Mutating a minibinder against a DinB family protein

The starting design was a helical minibinder of 65 residues, modelled against a DinB family protein from Reichenbachiella. Its first helix lay along a helical stretch of the target, and its third helix reached a neighboring loop. All structures and binding outcomes here were computed, and none was measured in an experiment.

Target sequence, possibly one domain of the protein: MDIKPASQRILDQLTYLLENLTNDEYSKTLSVLHDNSIGQHMRHTLEFFTCLMTGRPLGLVNYDERERDVFLESNTLEALSTISTLKVEFANIVDNQPLILVRQGYDLSSNEKHEVESNLYRELIYNIEHAVHHMALMKIGLKEIKSELELPKDFGVASSTIKFRQSQQASA

Starting design: MSPEEREQQRINTLIIIGNLQTRLSLRLQHHEEQGDVQAYWESKFVKKLRADLEAMLARFERLSQ

Predicted starting complex, target first:
């Protein structure tokens, strides 16, 4: 199962970014990000991973009702410590397991919740792709505030895109 | 549990303990800087982190027996 190495790679890339930002850079709102910060994208990414890991022993995950901790978007050491815990938790995943995904319905006039059958691996795949999306936005923000910082070339690039590029190079 | 598995679980537990201690310290420092130490004691996030820390300390003790 290659989901765990993919999640660790994502977490390592986020660690590199965090180690190279000051708290001021991390929390600065940017017009290129529609007045959001790199920190807000990081918090959203990490909260989804944390929500999944917290829901796993309960057999249930609800990202809509996840705890929103704004300290996570303003302090890089808080984010780094959160990532370090996530890396350990992901390493301890040994088997798939059923999960119920709880989410808000699409009807904006209703607060009705819907339950969807899912599983840990499917939710982890979702979290990885969700992370890749936010990392692409973090890269855009980084170019605005700290263009001299070199990111890993695969930062915010989906595993499927990396494999496609590798197969094109091998064919050449 | 093999001795290697037990040792790895002890190391993992220590990493999480360290992370929880760091997060608690950062929050206390933040609230002290804001002049709002009462908010630290009332914070649901601090209460959760403290409960998690207590659980991890108990786990470490069991793995060390």
């Amino acid at each position: 199962m290659d989901i765990k190495p993919a999640s660790q790679r994502i977490l390592d890339q986020l660690t590199y970014l965090l180690e190279n930002l000051t708290n001021d850079e991390y929390s600065k709102t940017l017009s290129v990000l529609h007045d959001n910060s790199i920190g807000q994208h990081m918090r959203h990414t990490l909260e989804f991973f944390t929500c999944l890991m917290t829901g796993r022993p309960l057999g249930l995950v609800n990202y809509d009702e996840r705890e929103r901790d704004v300290f996570l978007e303003s302090n890089t050491l808080e984010a780094l410590s959160t990532i370090s815990t996530l890396k350990v938790e992901f390493a301890n995943i040994v088997d798939n397991q059923p999960l119920i995904l709880v989410r808000q319905g699409y009807d904006l006039s209703s607060n009705e919740k819907h339950e969807v059958e899912s599983n840990l691996y499917r939710e982890l795949i979702y979290n990885i792709e969700h992370a890749v999306h936010h990392m692409a936005l973090m890269k855009i923000g980084l170019k605005e505030i700290k263009s001299e910082l070199e990111l890993p070339k695969d930062f915010g690039v989906a595993s499927s895109t990396i494999k496609f590029r590798q197969s094109q190079q091998a064919s050449a | 549990m093999s001795p290697e598995e037990r040792e790895q679980q002890r190391i993992n537990t220590l990493i999480i303990i360290g992370n929880l201690q760091t997060r608690l310290s950062l929050r206390l420092q933040h609230h002290e800087e804001q002049g709002d130490v009462q908010a630290y004691w009332e914070s649901k996030f601090v209460k959760k982190l403290r409960a998690d820390l207590e659980a991890m300390l108990a786990r470490f003790e069991r793995l060390s027996q």

On the binder's first helix, Asn12, Ile15 and Ile16 gathered around target Val88, while Asn19 met a patch of serine and threonine. Farther along, binder Arg23 and Arg27 faced acidic side chains, and Leu26 and His30 rested against target Phe71. Binder Phe45, on the third helix, touched the loop.

The first variant was Asn19Thr + Arg27Tyr. Asn19 had touched target Ser81 and hydrogen-bonded to Ser84 and Thr85, while Arg27 had formed salt bridges with target Asp69 and Glu78 and leaned on Phe71. The variant was a much poorer predicted binder. It could not be placed reliably on the target, perhaps because two sets of polar contacts were disturbed at once.

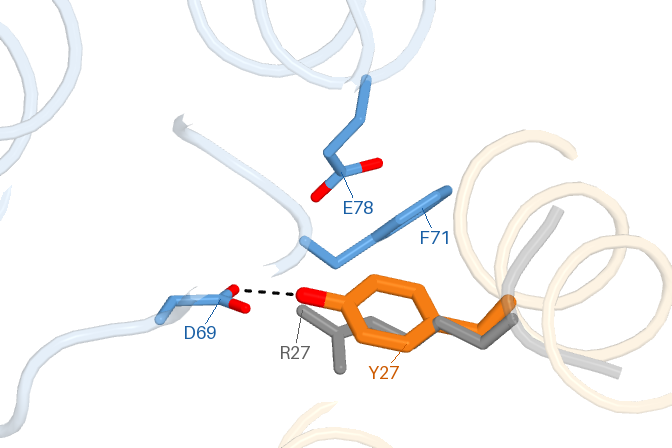
Arg27Tyr near target Asp69, Phe71 and Glu78, with the old side chain in gray, the new one in orange and target residues in blue. Only one of the repeated predictions is pictured each time, with dashes for its possible hydrogen bonds; the discussion ignores those that don't recur across predictions.

Asn19Glu + Arg23Lys changed the same asparagine along with Arg23, which had lain against target Glu78 and Ser81 and paired with the glutamate's charge. This came out behind in the prediction. Glu19 hydrogen-bonded to target Ser81 and Ser84, and Lys23 to target Thr82, but neither Lys23 nor binder Arg27 made a salt bridge with Glu78. Losing those bridges may explain the result: keeping a charge does not guarantee keeping its partner.

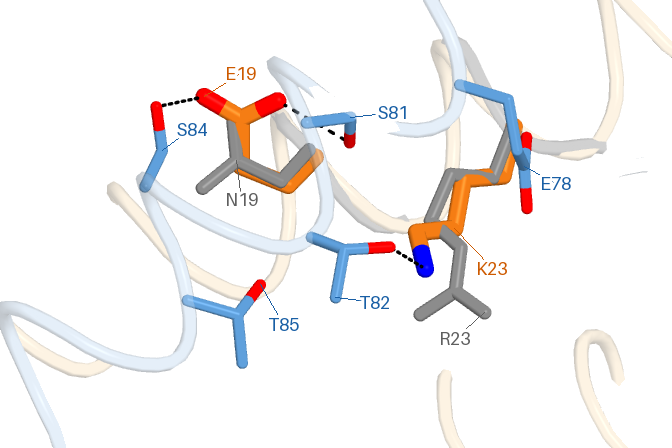
Asn19Glu + Arg23Lys with target Glu78, Ser81, Thr82, Ser84 and Thr85.

Arg27Tyr + Phe60Leu replaced the arginine spanning target Asp69 and Glu78, plus a third-helix residue with no lasting target contact. The pair was expected to hurt. Tyr27 stayed against target Phe71 and hydrogen-bonded to Asp69, and binder Lys48 gained a salt bridge with target Glu67. A neutral hydroxyl was probably a poor substitute for a positive group between two acids.

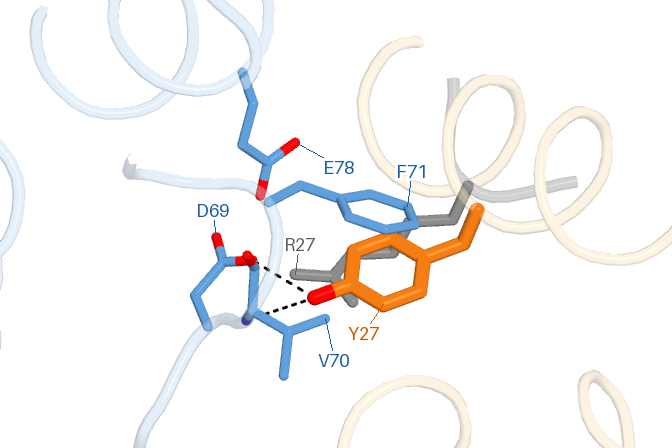
Arg27Tyr beside target Asp69, Val70, Phe71 and Glu78.

Arg23Ala + Phe45Ala trimmed two side chains to methyl groups. Arg23 had bridged to target Glu78, and Phe45 had covered target Glu67 and Asp69. The variant fell far behind in the prediction, with no dependable binding arrangement. It had likely lost support on two helices, though their shares could not be separated.

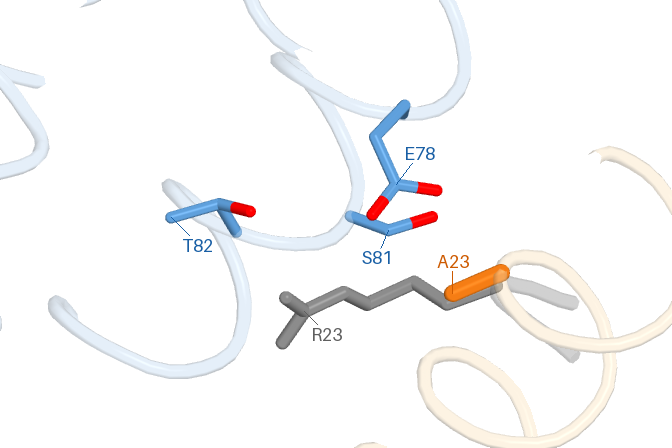
Arg23Ala with target Glu78, Ser81 and Thr82.

Next came Leu26Phe + Arg27Lys. Leu26 had nestled among target Phe71, Leu77 and Glu78, beside the salt bridges of binder Arg27. This was expected to be a much weaker binder, and its position on the target was uncertain. Although both mutations looked conservative, a rigid ring may have crowded the site, and lysine lacks arginine's broad, forked tip for engaging two carboxylates.

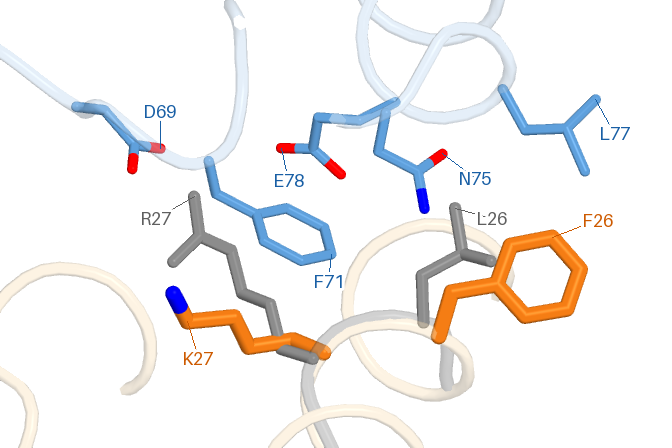
Leu26Phe + Arg27Lys laid onto the earlier design's pose, near target Asp69, Phe71, Leu77 and Glu78.

Arg23Pro + Leu26Ile altered two residues that had both touched target Glu78. The result was a poorer predicted binder. Pro23 still touched that glutamate without a salt bridge, Ile26 traded target Leu77 for Asn75, and binder Thr22 gained a hydrogen bond to target Ser81. The missing charge and proline's tendency to disrupt helices were both plausible costs.

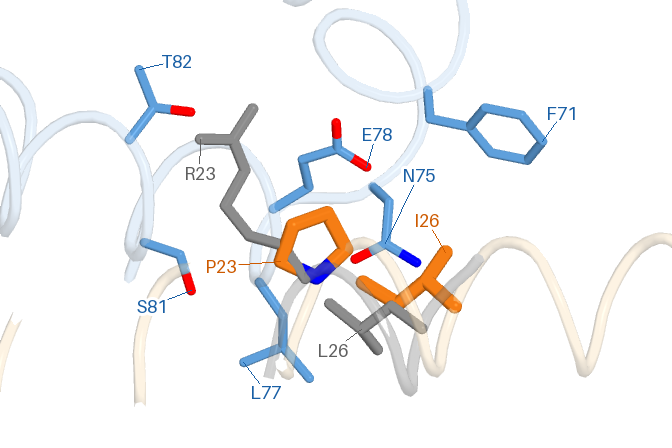
Arg23Pro + Leu26Ile among target Phe71, Asn75, Leu77, Glu78 and Ser81.

Ile15Ala + Arg27Val shortened a residue resting on target Val88 and the arginine paired with target Asp69 and Glu78. The prediction put it far behind the starting design, still the running best. No trustworthy pose emerged. Valine could not supply either salt bridge, and alanine presumably offered less hydrophobic surface.

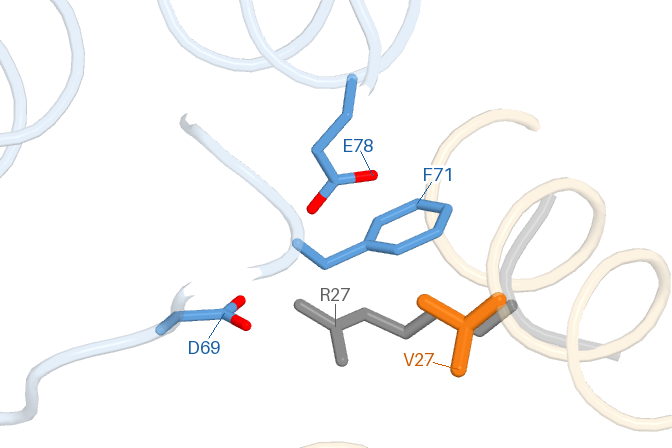
Arg27Val laid onto the earlier design's pose, with target Asp69, Phe71 and Glu78.

Gln38Glu + Glu54Ala changed residues on the second and third helices, neither in steady contact with the target. This variant was a better predicted binder and became the running best. The new side chains also made no steady contact, though binder Asn12 gained a hydrogen bond to target Asn92. Alanine's preference for helices might have steadied the fold, but the contacts gave no direct explanation.

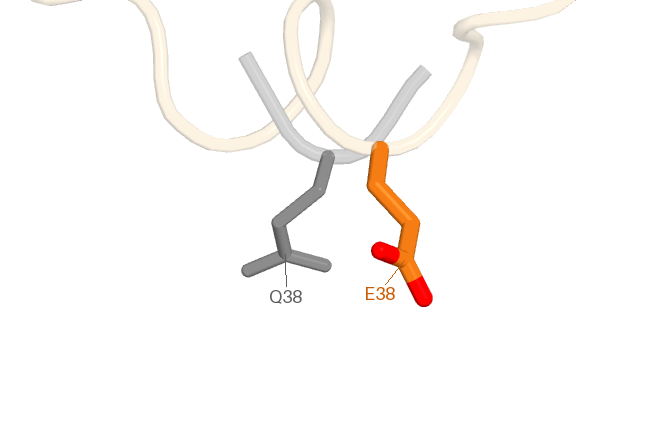
Gln38Glu, with no target residue near enough to be drawn.

On that background came Asn12Asp + Glu32Lys. Asn12 had touched target Val88 and hydrogen-bonded to Asn92, while Glu32, late in the first helix, had no regular target partner. The variant came out ahead in the prediction, and both mutations were carried forward. Asp12 kept the same contacts, Lys32 made no steady ones, and binder Gln9 lost a hydrogen bond to target Asn92. The contacts did not explain the gain, although a lysine at this end of the helix might suit the target's acidic patch from a distance.

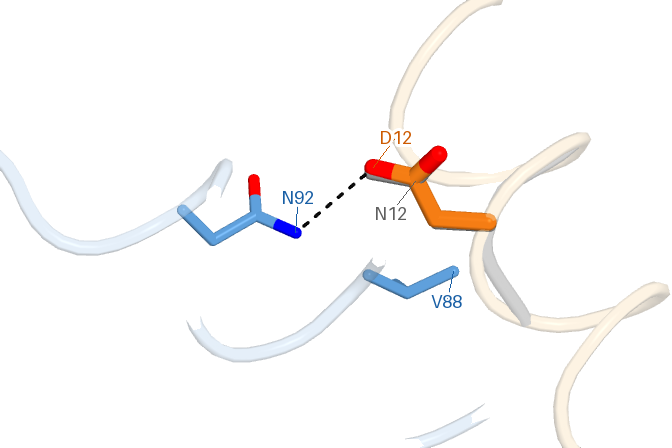
Asn12Asp beside target Val88 and Asn92.

His30Met + Phe45Asn replaced two rings. In the running best, His30 touched target Phe71, and Phe45 lay across target Glu67, Arg68 and Asp69. The combination was expected to hurt. Met30 still met Phe71, but binder Leu26 no longer did, and Asn45 held only a hydrogen bond to the backbone of target Arg68. One polar bond probably could not replace a broad ring surface.

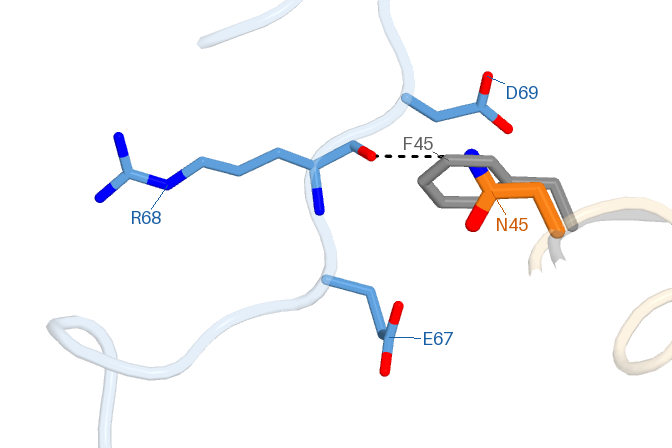
Phe45Asn with target Glu67, Arg68 and Asp69.

Asn19Tyr + Arg27Met exchanged the partner of target Ser84 and Thr85 and the partner of target Asp69 and Glu78. It was a poorer predicted binder than the running best. The binder shifted, bringing Tyr19 against target Thr50, Met53 and Thr85, while Met27 kept only target Phe71. Binder Asp12 and Ile16 left target Val88, and Asp12 paired with target Arg56 while sitting near the like-charged Glu89. Tyrosine may have been too bulky for the original fit, with no salt bridges from position 27 to resist the move.

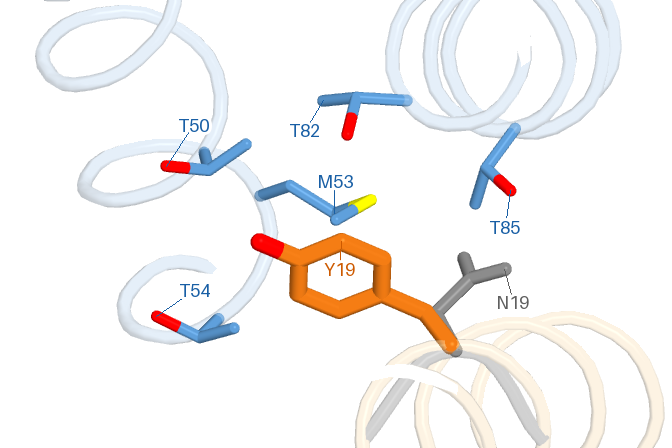
Asn19Tyr with the old binder laid onto the new pose, near target Thr50, Met53 and Thr85.

Asp12Asn + Leu20Asn restored the original residue beside target Val88 and Asn92 and changed a first-helix leucine with no persistent target contact. Predicted binding was about level, so the running best stayed. Asn12 kept both contacts, Asn20 found no steady partner, and binder Gln9 regained its bond to target Asn92. This suggested that a charge at position 12 mattered little.

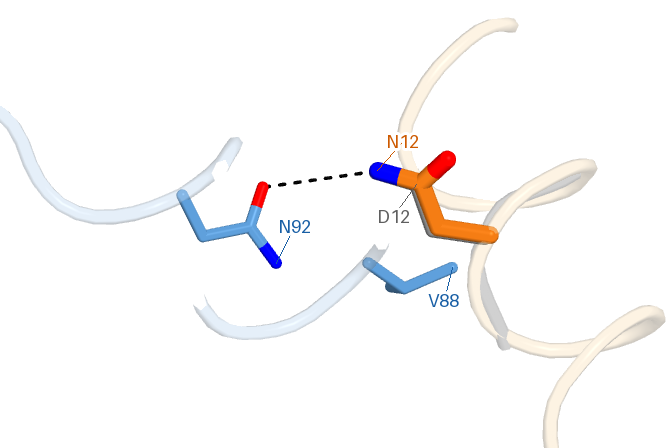
Asp12Asn near target Val88 and Asn92.

Asp12Asn + Phe45Tyr combined that reversal with an added hydroxyl on the ring covering target Glu67, Arg68 and Asp69. This one came out behind in the prediction. Tyr45 hydrogen-bonded to the backbone of target Arg68 but packed against Asp69 alone. Since Asp12Asn had seemed harmless in the previous pairing, reduced coverage of the loop was the likelier cause.

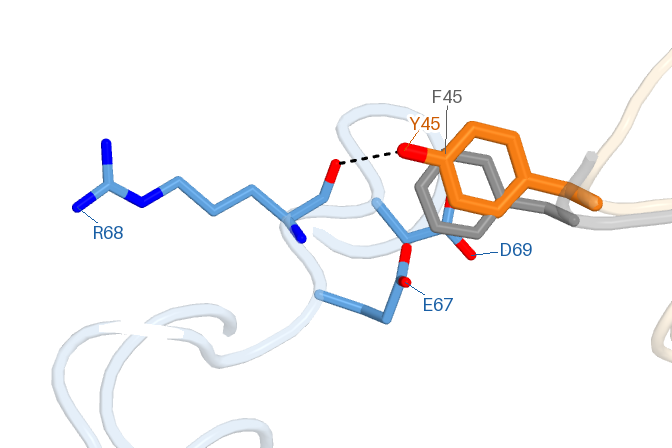
Phe45Tyr beside target Glu67, Arg68 and Asp69.

Arg23Tyr + Arg27Ser replaced both arginines that had shared target Glu78, one of which also reached Asp69. A far weaker binder was expected, and the model found no convincing placement. Neutral side chains presumably left the acidic patch without its main partners.

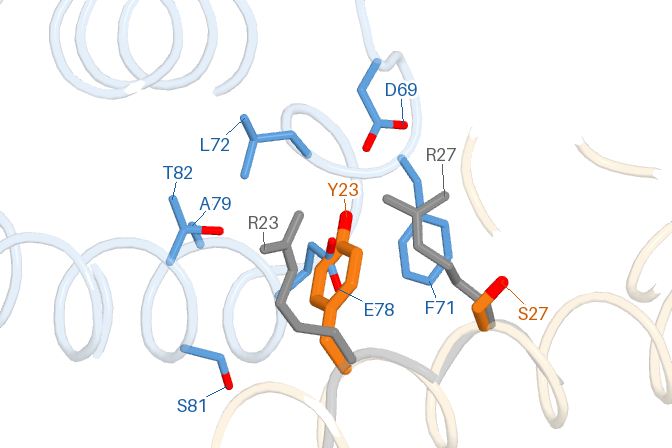
Arg23Tyr + Arg27Ser laid onto the earlier design's pose, near target Asp69, Phe71, Glu78 and Ser81.

Asn19Asp + Ser43Asp changed the asparagine bonded to target Ser84 and Thr85, plus a binder loop residue with no stable target contact. The prediction was essentially unchanged, and neither mutation was kept. Asp19 preserved both hydrogen bonds and added one to the backbone of Thr85. Aspartate closely matches asparagine in shape, so fit seemed to count for more than charge among these hydroxyls.

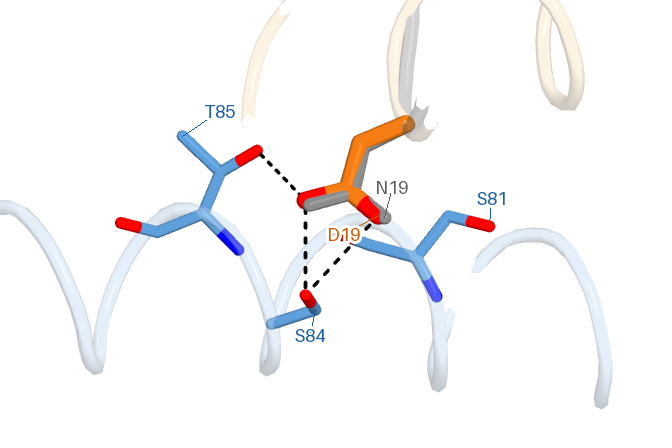
Asn19Asp with target Ser81, Ser84 and Thr85.

In Asp12Tyr + Arg23Leu, the outgoing residues had supplied a hydrogen bond to target Asn92 and a salt bridge to target Glu78, respectively. The variant was a much poorer predicted binder. Tyr12 lay against target Val88, Ala91 and Asn92, and Leu23 against target Glu78 and Ser81, but neither reproduced its predecessor's polar bond. Simply covering these surfaces was apparently not enough.

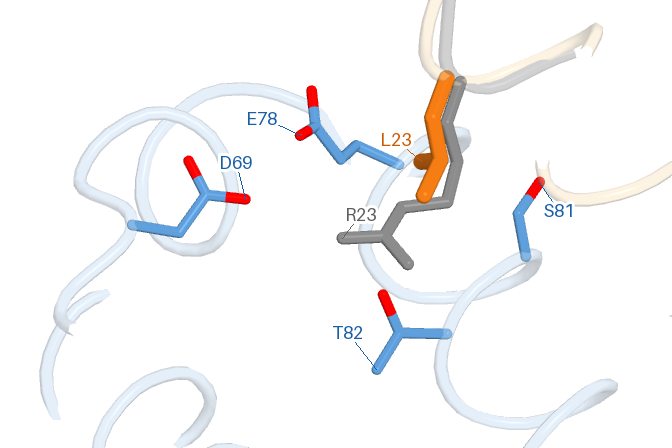
Arg23Leu among target Asp69, Glu78, Ser81 and Thr82.

Ile15Val + Phe45Glu changed a neighbor of target Val88 and the ring lying across the target loop. It was expected to be a weaker binder. Val15 still reached Val88, but Glu45 only grazed target Arg68. Binder Leu26 lost target Phe71, while binder Arg23 gained a salt bridge to target Asp69. A carboxylate was probably ill suited to a loop already carrying two acids.

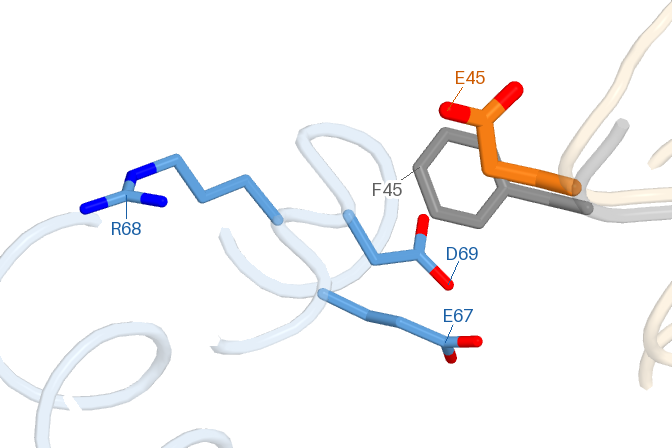
Phe45Glu near target Glu67, Arg68 and Asp69.

Arg27Lys + His30Phe changed two residues touching target Phe71, the arginine also spanning Asp69 and Glu78. It came out far behind in the prediction. Phe30 maintained the ring contact, whereas Lys27 kept only the salt bridge to target Asp69. As with the earlier lysine here, positive charge alone seemed insufficient, though Phe30 may have shared the blame.

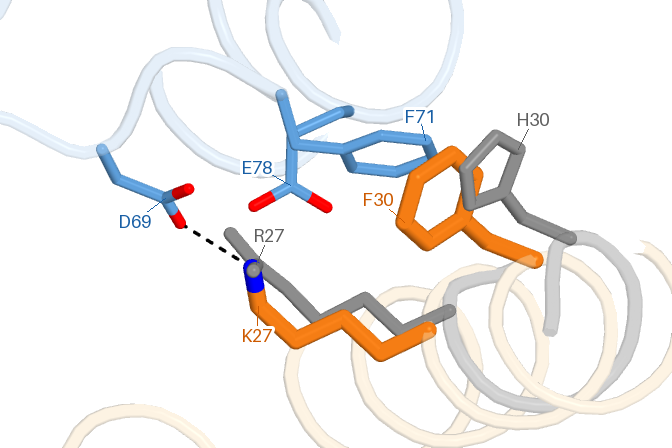
Arg27Lys + His30Phe with target Asp69, Phe71 and Glu78.

The best design overall carried Asn12Asp + Glu32Lys + Gln38Glu + Glu54Ala and was a much better predicted binder than the start. Its confidently modelled interface retained the original contacts and included a salt bridge from binder Lys44 to target Glu67.

Final design: MSPEEREQQRIDTLIIIGNLQTRLSLRLQHHKEQGDVEAYWESKFVKKLRADLAAMLARFERLSQ

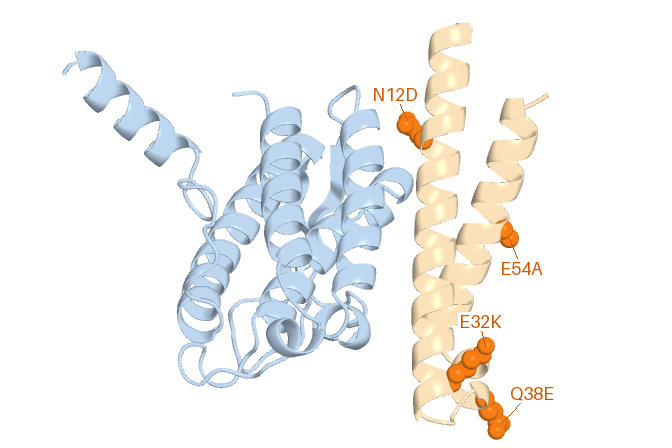
The whole final complex, with the target in pale blue, the binder in pale orange and the side chains that differ from the start as orange spheres.

Against this target, the predictions favored arginines at binder positions 23 and 27, both pairing with target Glu78 and the latter also with Asp69. They favored phenylalanine at 45 across the target loop, and a short hydrogen-bonding residue at 19, asparagine or aspartate, facing target Ser84 and Thr85. Around these, the best design kept Ile15 and Ile16 on target Val88 and Leu26 and His30 on target Phe71, while either aspartate or asparagine at 12 could serve target Asn92.

The predictions argued against replacing either arginine, even with lysine, against small, polar or acidic residues at 45, and against longer or branched residues at 19. Because the mutations came in pairs, these individual preferences remain inferences. The predicted gains came from variants that left the central contacts intact and changed residues at the edge of the interface or outside it.